# Designing a nanobody against molybdopterin converting factor subunit 1

A phenylalanine near the target's N-terminus offers its ring to several nanobody side chains at once. The target is molybdopterin converting factor subunit 1 from Rhodobacterales. Every structure and binding outcome here is predicted, not measured.

Target sequence: MQVYYFSWVREKVGTGQEEIQTNSNTVKDLIDELSSKGENYTLAFSNLEHIKVAVDQVFVSDFNHPIKNAKEIAFFPPVTGG

Starting nanobody: QVKLQQSGGGLVQPGGSLRLSCAASESTFSMGLTGWYRQAPGNQRELVATILGETIIDYADSVKGRFTISRDNAKNTVYLQMNNLEPGDTAVYYCNLEVKYRDGGTGDYWGQGTQVTVSS

Modelled complex:
Amino acid sequence: MQVYYFSWVREKVGTGQEEIQTNSNTVKDLIDELSSKGENYTLAFSNLEHIKVAVDQVFVSDFNHPIKNAKEIAFFPPVTGG
Amino acid sequence: QVKLQQSGGGLVQPGGSLRLSCAASESTFSMGLTGWYRQAPGNQRELVATILGETIIDYADSVKGRFTISRDNAKNTVYLQMNNLEPGDTAVYYCNLEVKYRDGGTGDYWGQGTQVTVSS
Repeated sequence: MQVYYFSWVREKVGTGQEEIQTNSNTVKDLIDELSSKGENYTLAFSNLEHIKVAVDQVFVSDFNHPIKNAKEIAFFPPVTGG
Repeated sequence: QVKLQQSGGGLVQPGGSLRLSCAASESTFSMGLTGWYRQAPGNQRELVATILGETIIDYADSVKGRFTISRDNAKNTVYLQMNNLEPGDTAVYYCNLEVKYRDGGTGDYWGQGTQVTVSS
């Protein structure tokens, strides 16, 4: 599974892309797994209100969304309101 | 390595329209998260609109309903259609292109900026 990080998520994580082998079944489970990889990841995912997710280029608002068959997942920030 | 060429700015009266373009110099990548930022004199740069893929689009509240972001993946070009422009939209507009390379790398590129001036 390819994981992409964009914008400030990329900057905090320290890379824009990585290959992840995972047994996680949902977006939430994957976020928990990634958050445990190191302090940079913990900080990047510390407030999920500031994280948007796309699974196979489809926006996902429910983090219980399944990922078992996903080929790519992207994490990126919302545009904050004015 | 990758250059972004912006075009389409200028001077317009309130209520007018402009279309900004941002074209990448090469096509050896696919476009990731792309967007438009703006910076007015004395202000910090602010994010205005983003697009990921073809359908994942987000806007700042101040431009929602007036601005439309789009992209043409075949041309590696991102557009910002700006309608019903207001003096508060006056700024230098910058495009940002985050790209995904076939070999798994990524890149982050910025256009040179284009002035948009909305004045009576």

Numbering is sequential along each chain rather than by an antibody scheme. Initially, binder L33, L52, E98 and K100 surround that ring, target F6. Binder I56 covers target V58, F59 and F76, while L47, T50 and D58 meet target V79. Salt bridges join binder D58 to target K52, K100 to target E72, and E98 and D108 to target R10.

Substitutions always refer to the binder. Each trial modifies the working design, the best so far.

## 1. T50A/G104N/T106P

Assessed for binding, T50A/G104N/T106P is predicted to hold the target less strongly than the working design, which stays. In CDR2, A50 only grazes target V79, where threonine packs. In CDR3, P106 gives up packing on target G16, and N104 has no steady partner. The lost packing may outweigh a new backbone hydrogen bond from binder Y101 to target Q17.

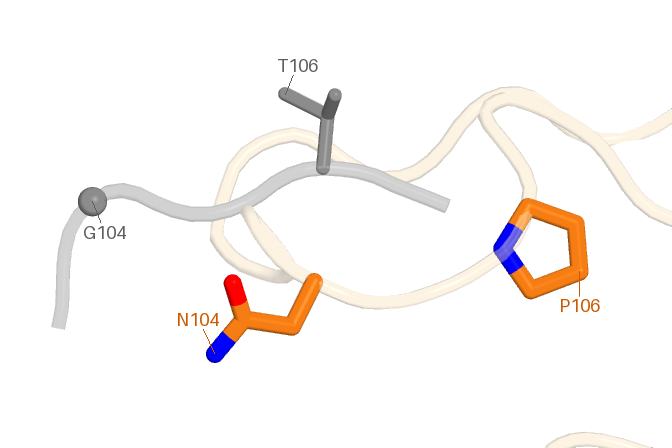
T106P and G104N, with the old binder laid onto the new pose, old side chains gray and new ones orange; target residues, blue in close-ups, are too distant to appear. Only one of the repeated predictions is pictured each time, with dashes for its possible hydrogen bonds; only those that persist from model to model count as bonds in the text.

## 2. G53R/E54N/G105T

Introduce G53R/E54N/G105T and predicted binding improves, so all three are carried forward. In CDR2, R53 packs on target Q57, which glycine only brushes, and takes over from binder K100 as the salt-bridge partner of target E72. Position 54 remains without steady contact, and 105 still skims target Q17. Arginine's reach and charge are a plausible cause, though not isolated.

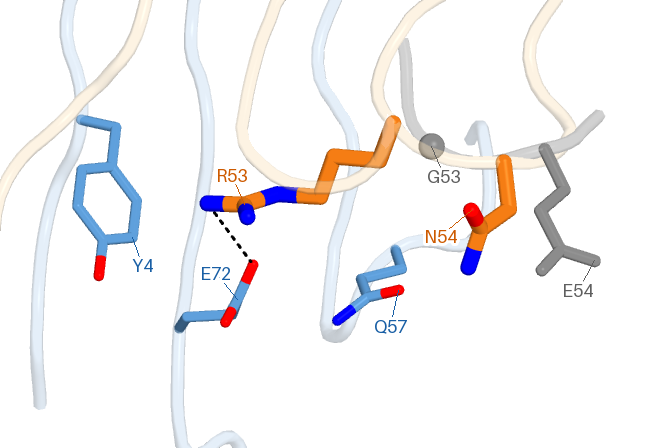
G53R and E54N, with target Y4, Q57 and E72.

## 3. L33F/G104R/T105R

Between the working design and L33F/G104R/T105R, the better predicted binder is the working design, by far. In CDR1, F33 adds target F76 to leucine's contact with F6, and R104 now packs on target Q17, which R105 only skims. However, binder I56 loses target V58. The added bulk may shift the fit, but the contacts do not clearly explain so large a drop.

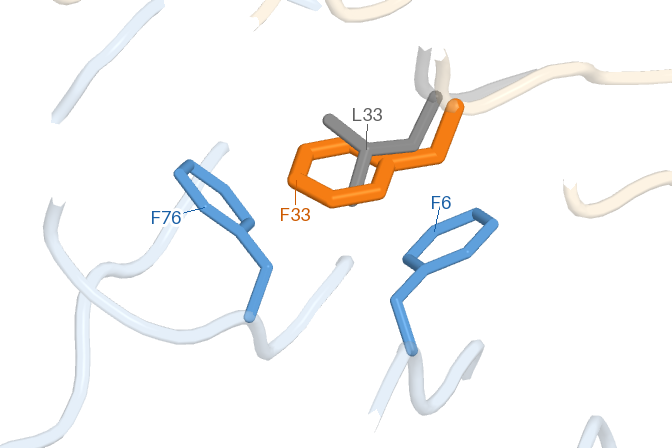
L33F, with target F6 and F76.

## 4. L52D/D58E/K100R

The L52D/D58E/K100R variant is predicted to bind far less strongly and is set aside. No reliable complex emerges. Aspartate replaces a leucine lying against target F6 and F76, probably a poor place for a charge. The other substitutions lengthen the partner of target K52 and enlarge a positive group near target R10, so blame cannot be assigned.

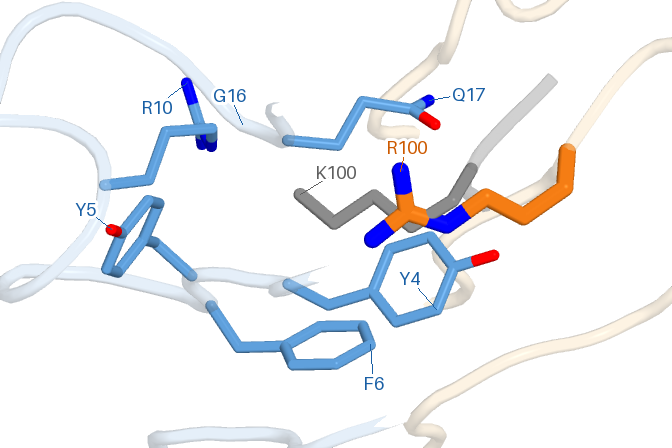
K100R, laid onto the earlier design's pose, with target Y4, Y5, F6, R10, G16 and Q17.

## 5. Y101W

Y101W brings a steep decline in predicted binding and is dropped. The model cannot place this variant with confidence. Tyrosine's contact is a backbone hydrogen bond to target Q17, which tryptophan could also make, so the contacts leave the result unexplained.

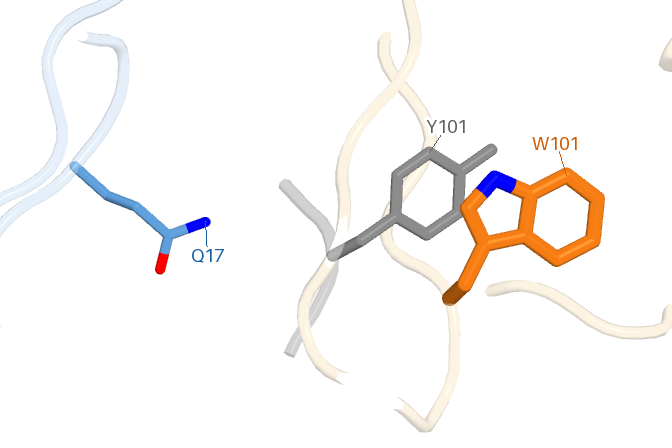
Y101W, laid onto the earlier design's pose, with target Q17.

## 6. K100D

Set against K100D, the working design is much the better predicted binder and stays. Lysine packs on target Y4, F6 and G16 and hydrogen-bonds to the backbone of target Y5. Aspartate removes the like-charge pairing with target R10 and bonds to target Q17 through the backbone, but loses Y4 and Y5. A long, partly hydrocarbon chain seems to matter more than complementing R10.

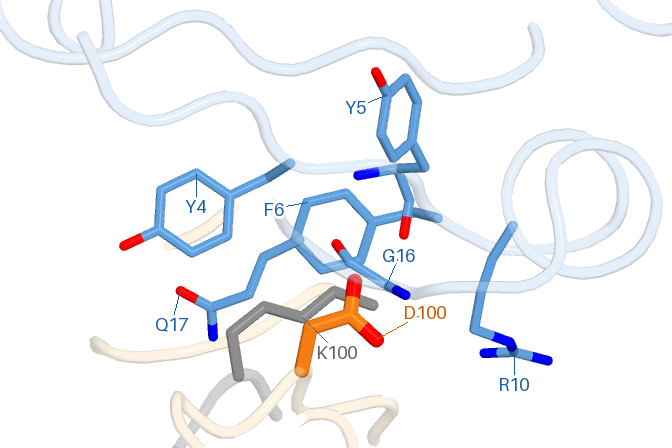
K100D, with target Y4, Y5, F6, R10, G16 and Q17.

## 7. T105V

T105V is expected to bind far less strongly than the working design and is discarded. Its placement on the target is uncertain. This CDR3 threonine only skims target Q17, and valine is similar in shape. The hydroxyl may support the loop, but the contacts offer no explanation.

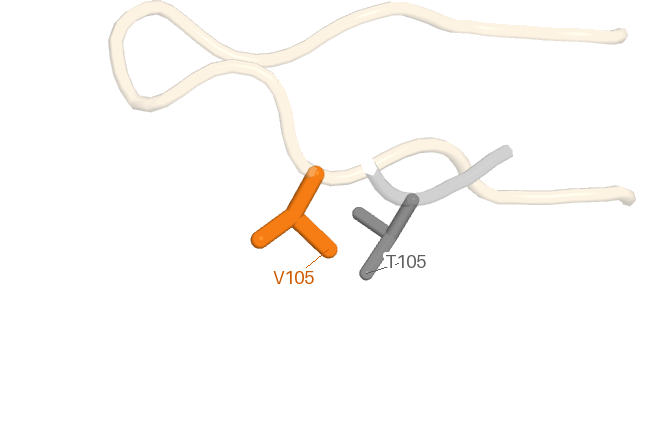
T105V, with no target residue close enough to be drawn.

## 8. G32T

With G32T comes an improvement in predicted binding, and the substitution is kept. This CDR1 position touches target F6 only lightly, before and after. Binder K100, however, gains a hydrogen bond to the backbone of target G16. Replacing a flexible glycine may steady the neighboring loops.

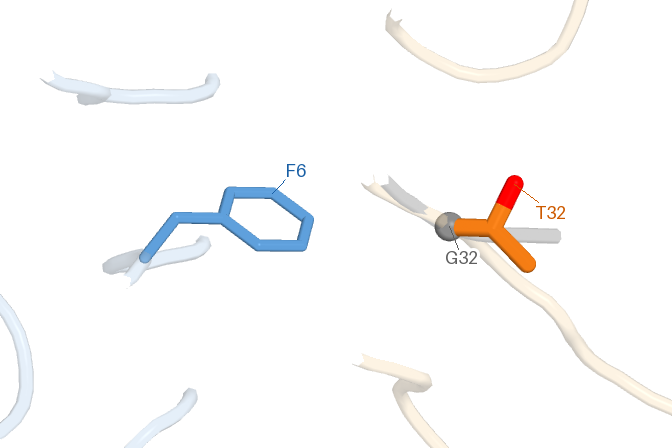
G32T, with target F6.

## 9. T55S

Of T55S and the working design, prediction strongly favors the latter, which stays. The variant yields no dependable complex. Threonine has only marginal contact with target Q57, too little to explain the loss, though its branched side chain might help shape CDR2.

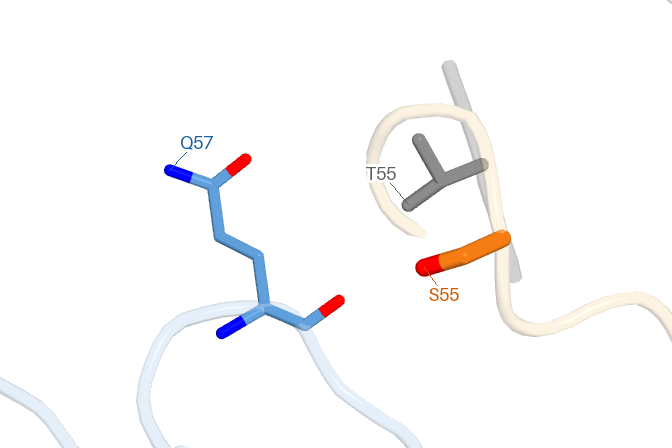
T55S, laid onto the earlier design's pose, with target Q57.

## 10. D108G

The D108G variant is predicted to bind much less strongly and is not kept. Glycine cannot make aspartate's salt bridge from CDR3 to target R10. Binder M31 also leaves target Y4 and F6, and I56 leaves target V58, while new packing appears on target F6, F59 and T80. The charge pair probably helps seat the whole interface.

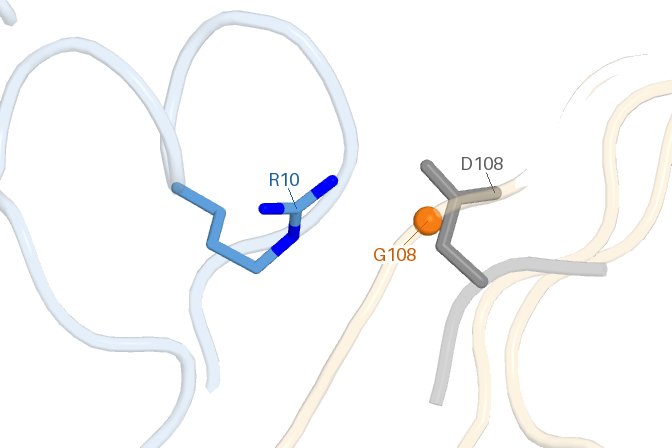
D108G, with target R10.

## 11. K100M

Introduce K100M and predicted binding hardly shifts, so the working design is unchanged. Methionine preserves the packing on target Y4, F6 and G16 and adds Q17. It sheds both the like charge near target R10 and lysine's hydrogen bonds to the target backbone, changes that may cancel. Length and packing appear more important here than a positive charge.

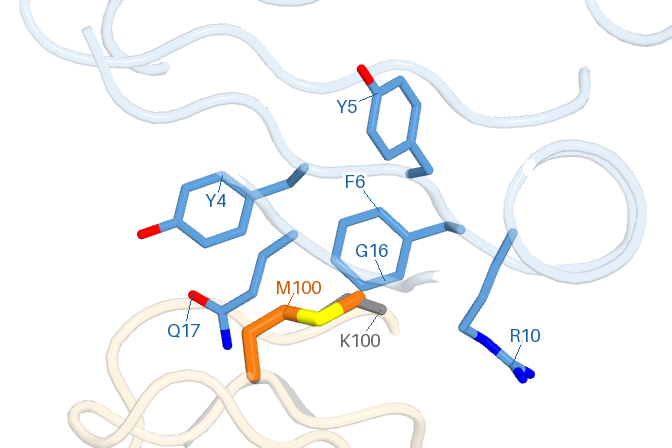
K100M, with target Y4, Y5, F6, R10, G16 and Q17.

## 12. R53L/T55N/D108W

Compared with R53L/T55N/D108W, the working design is by far the better predicted binder and remains. The variant has no convincing docked position. Leucine and tryptophan cannot form the salt bridges to target E72 and R10, and N55 replaces the threonine beside target Q57. The loss fits trial 10, although all three substitutions could contribute.

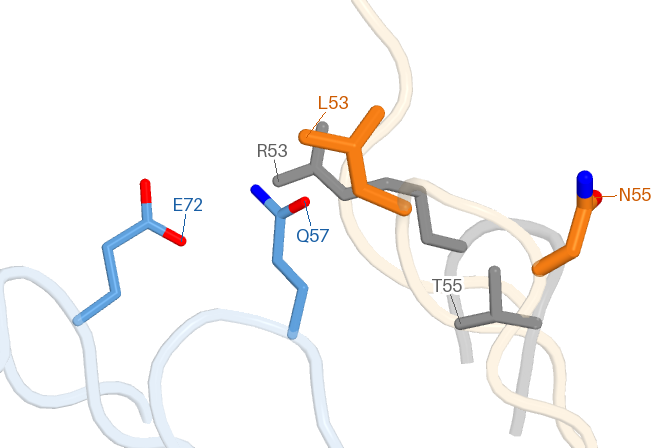
R53L and T55N, with target Q57 and E72.

## 13. L33T/L52I/D108S

For L33T/L52I/D108S, computed binding is far weaker, and the variant is dropped. It cannot be placed reliably. The leucines against target F6 give way to β-branched residues, which may fit the ring less well. Serine also removes the charge facing target R10, which might alone suffice.

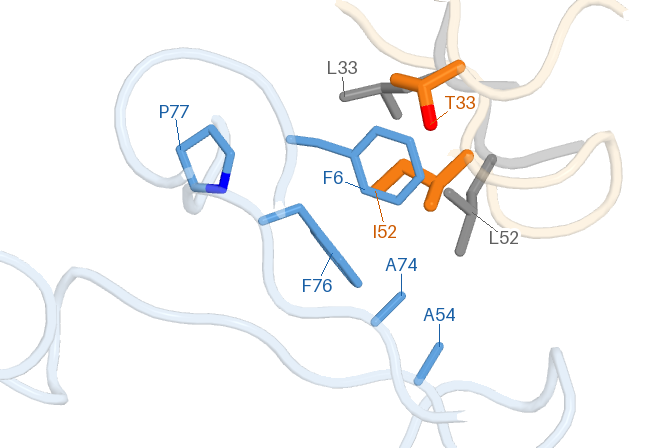
L52I and L33T, with target F6, A54, A74, F76 and P77.

## 14. T32F/D58E/Y59F

Making T32F/D58E/Y59F gives a large decline in predicted binding, so none is retained. E58 keeps the salt bridge to target K52 and the packing on target V79, but loses aspartate's hydrogen bond to the V79 backbone. Binder I56 also loses target F76. Positions 32 and 59 still only graze target F6 and V79, respectively. Glutamate may be too long, though it is not tested alone.

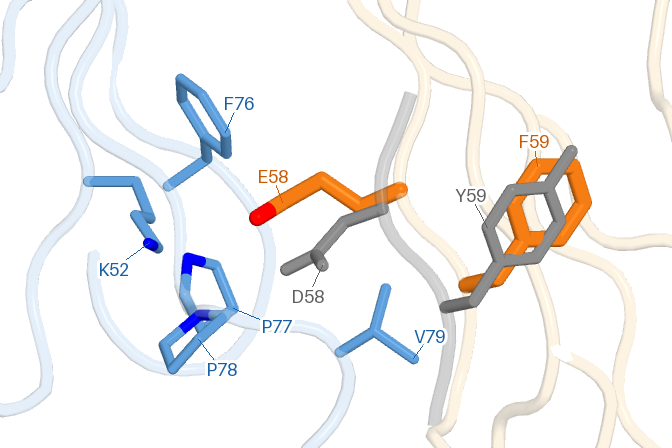
D58E and Y59F, with target K52, F76, P77, P78 and V79.

## 15. F29S/S30H/K100M

Between the working design and F29S/S30H/K100M, the better predicted binder is the variant, which takes over. M100 keeps lysine's packing on target Y4, F6 and G16, and binder E98 gains packing and a hydrogen bond with target S7, as in trial 11. Since K100M alone is about neutral, the CDR1 substitutions probably contribute. Their role is unclear: position 29 has no steady contact either way, and H30 loses serine's slight touch on target Y4.

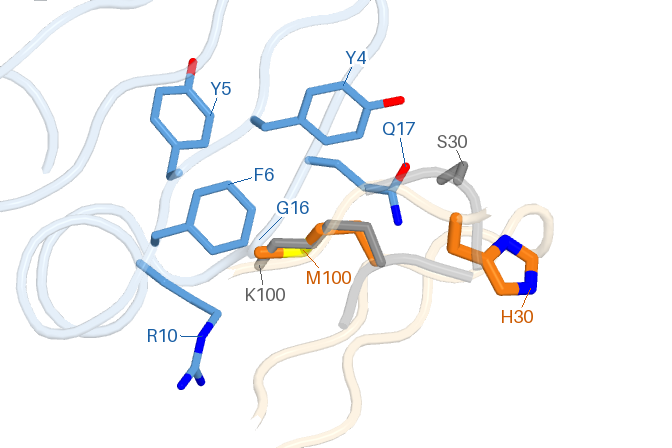
K100M and S30H, with target Y4, Y5, F6, R10, G16 and Q17.

## 16. D58N

D58N is predicted to bind less strongly than the working design and is not adopted. Asparagine still packs on target V79, but loses the hydrogen bond to its backbone and the salt bridge to target K52. Binder I56 again leaves target F76. Together with trial 14, this suggests that the position needs both aspartate's charge and its length.

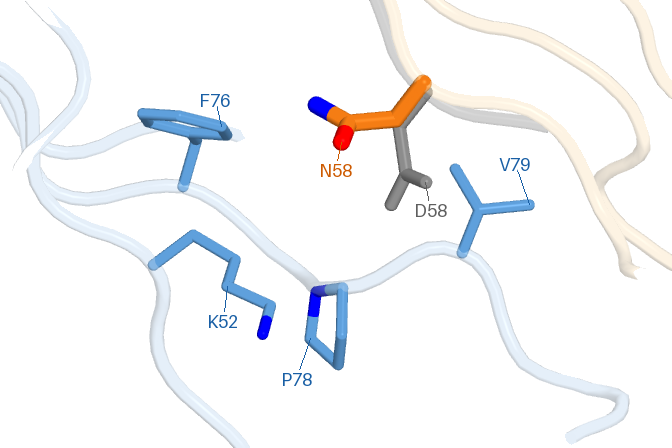
D58N, with target K52, F76, P78 and V79.

## What this target favors

The best design comes from trial 15 and carries F29S/S30H/G32T/G53R/E54N/K100M/G105T. It is predicted to bind far better than the starting nanobody, with a confidently modelled interface.

Final nanobody: QVKLQQSGGGLVQPGGSLRLSCAASESTSHMTLTGWYRQAPGNQRELVATILRNTIIDYADSVKGRFTISRDNAKNTVYLQMNNLEPGDTAVYYCNLEVMYRDGTTGDYWGQGTQVTVSS

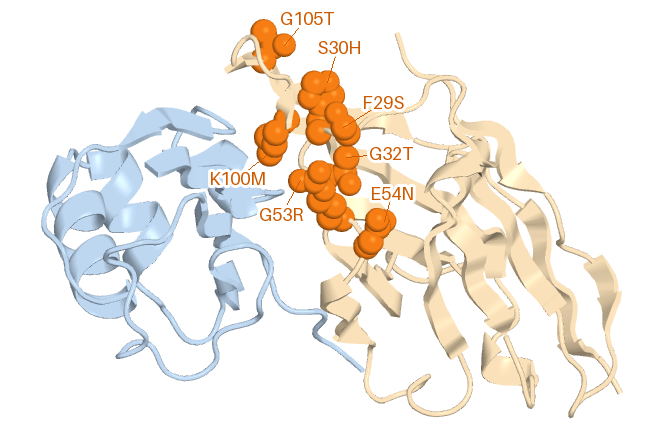
The whole final complex, with the target pale blue, the binder pale orange and side chains that differ from the start as orange spheres.

The predictions favor nonpolar cover for the target's aromatic rings. Binder M31, L33, L52 and M100 surround target F6, with the methionines also reaching Y4. Binder L52 and I56 cover target F76, and L47 and T50 meet target V79. Position 100 suits the long chain of methionine or lysine.

Around this patch, the predictions favor acids facing the target's positive charges: binder D58 for target K52 and the V79 backbone, and E98 and D108 for target R10. Binder R53 packs on target Q57, although its salt bridge to E72 is not among the final contacts. Threonine is favored over glycine at binder position 32.

The models argue against aspartate at binder position 100 and against removing the charge at 58 or 108. They also disfavor T55S, Y101W and T105V, so even conservative substitutions at side chains with little target contact are best treated with caution.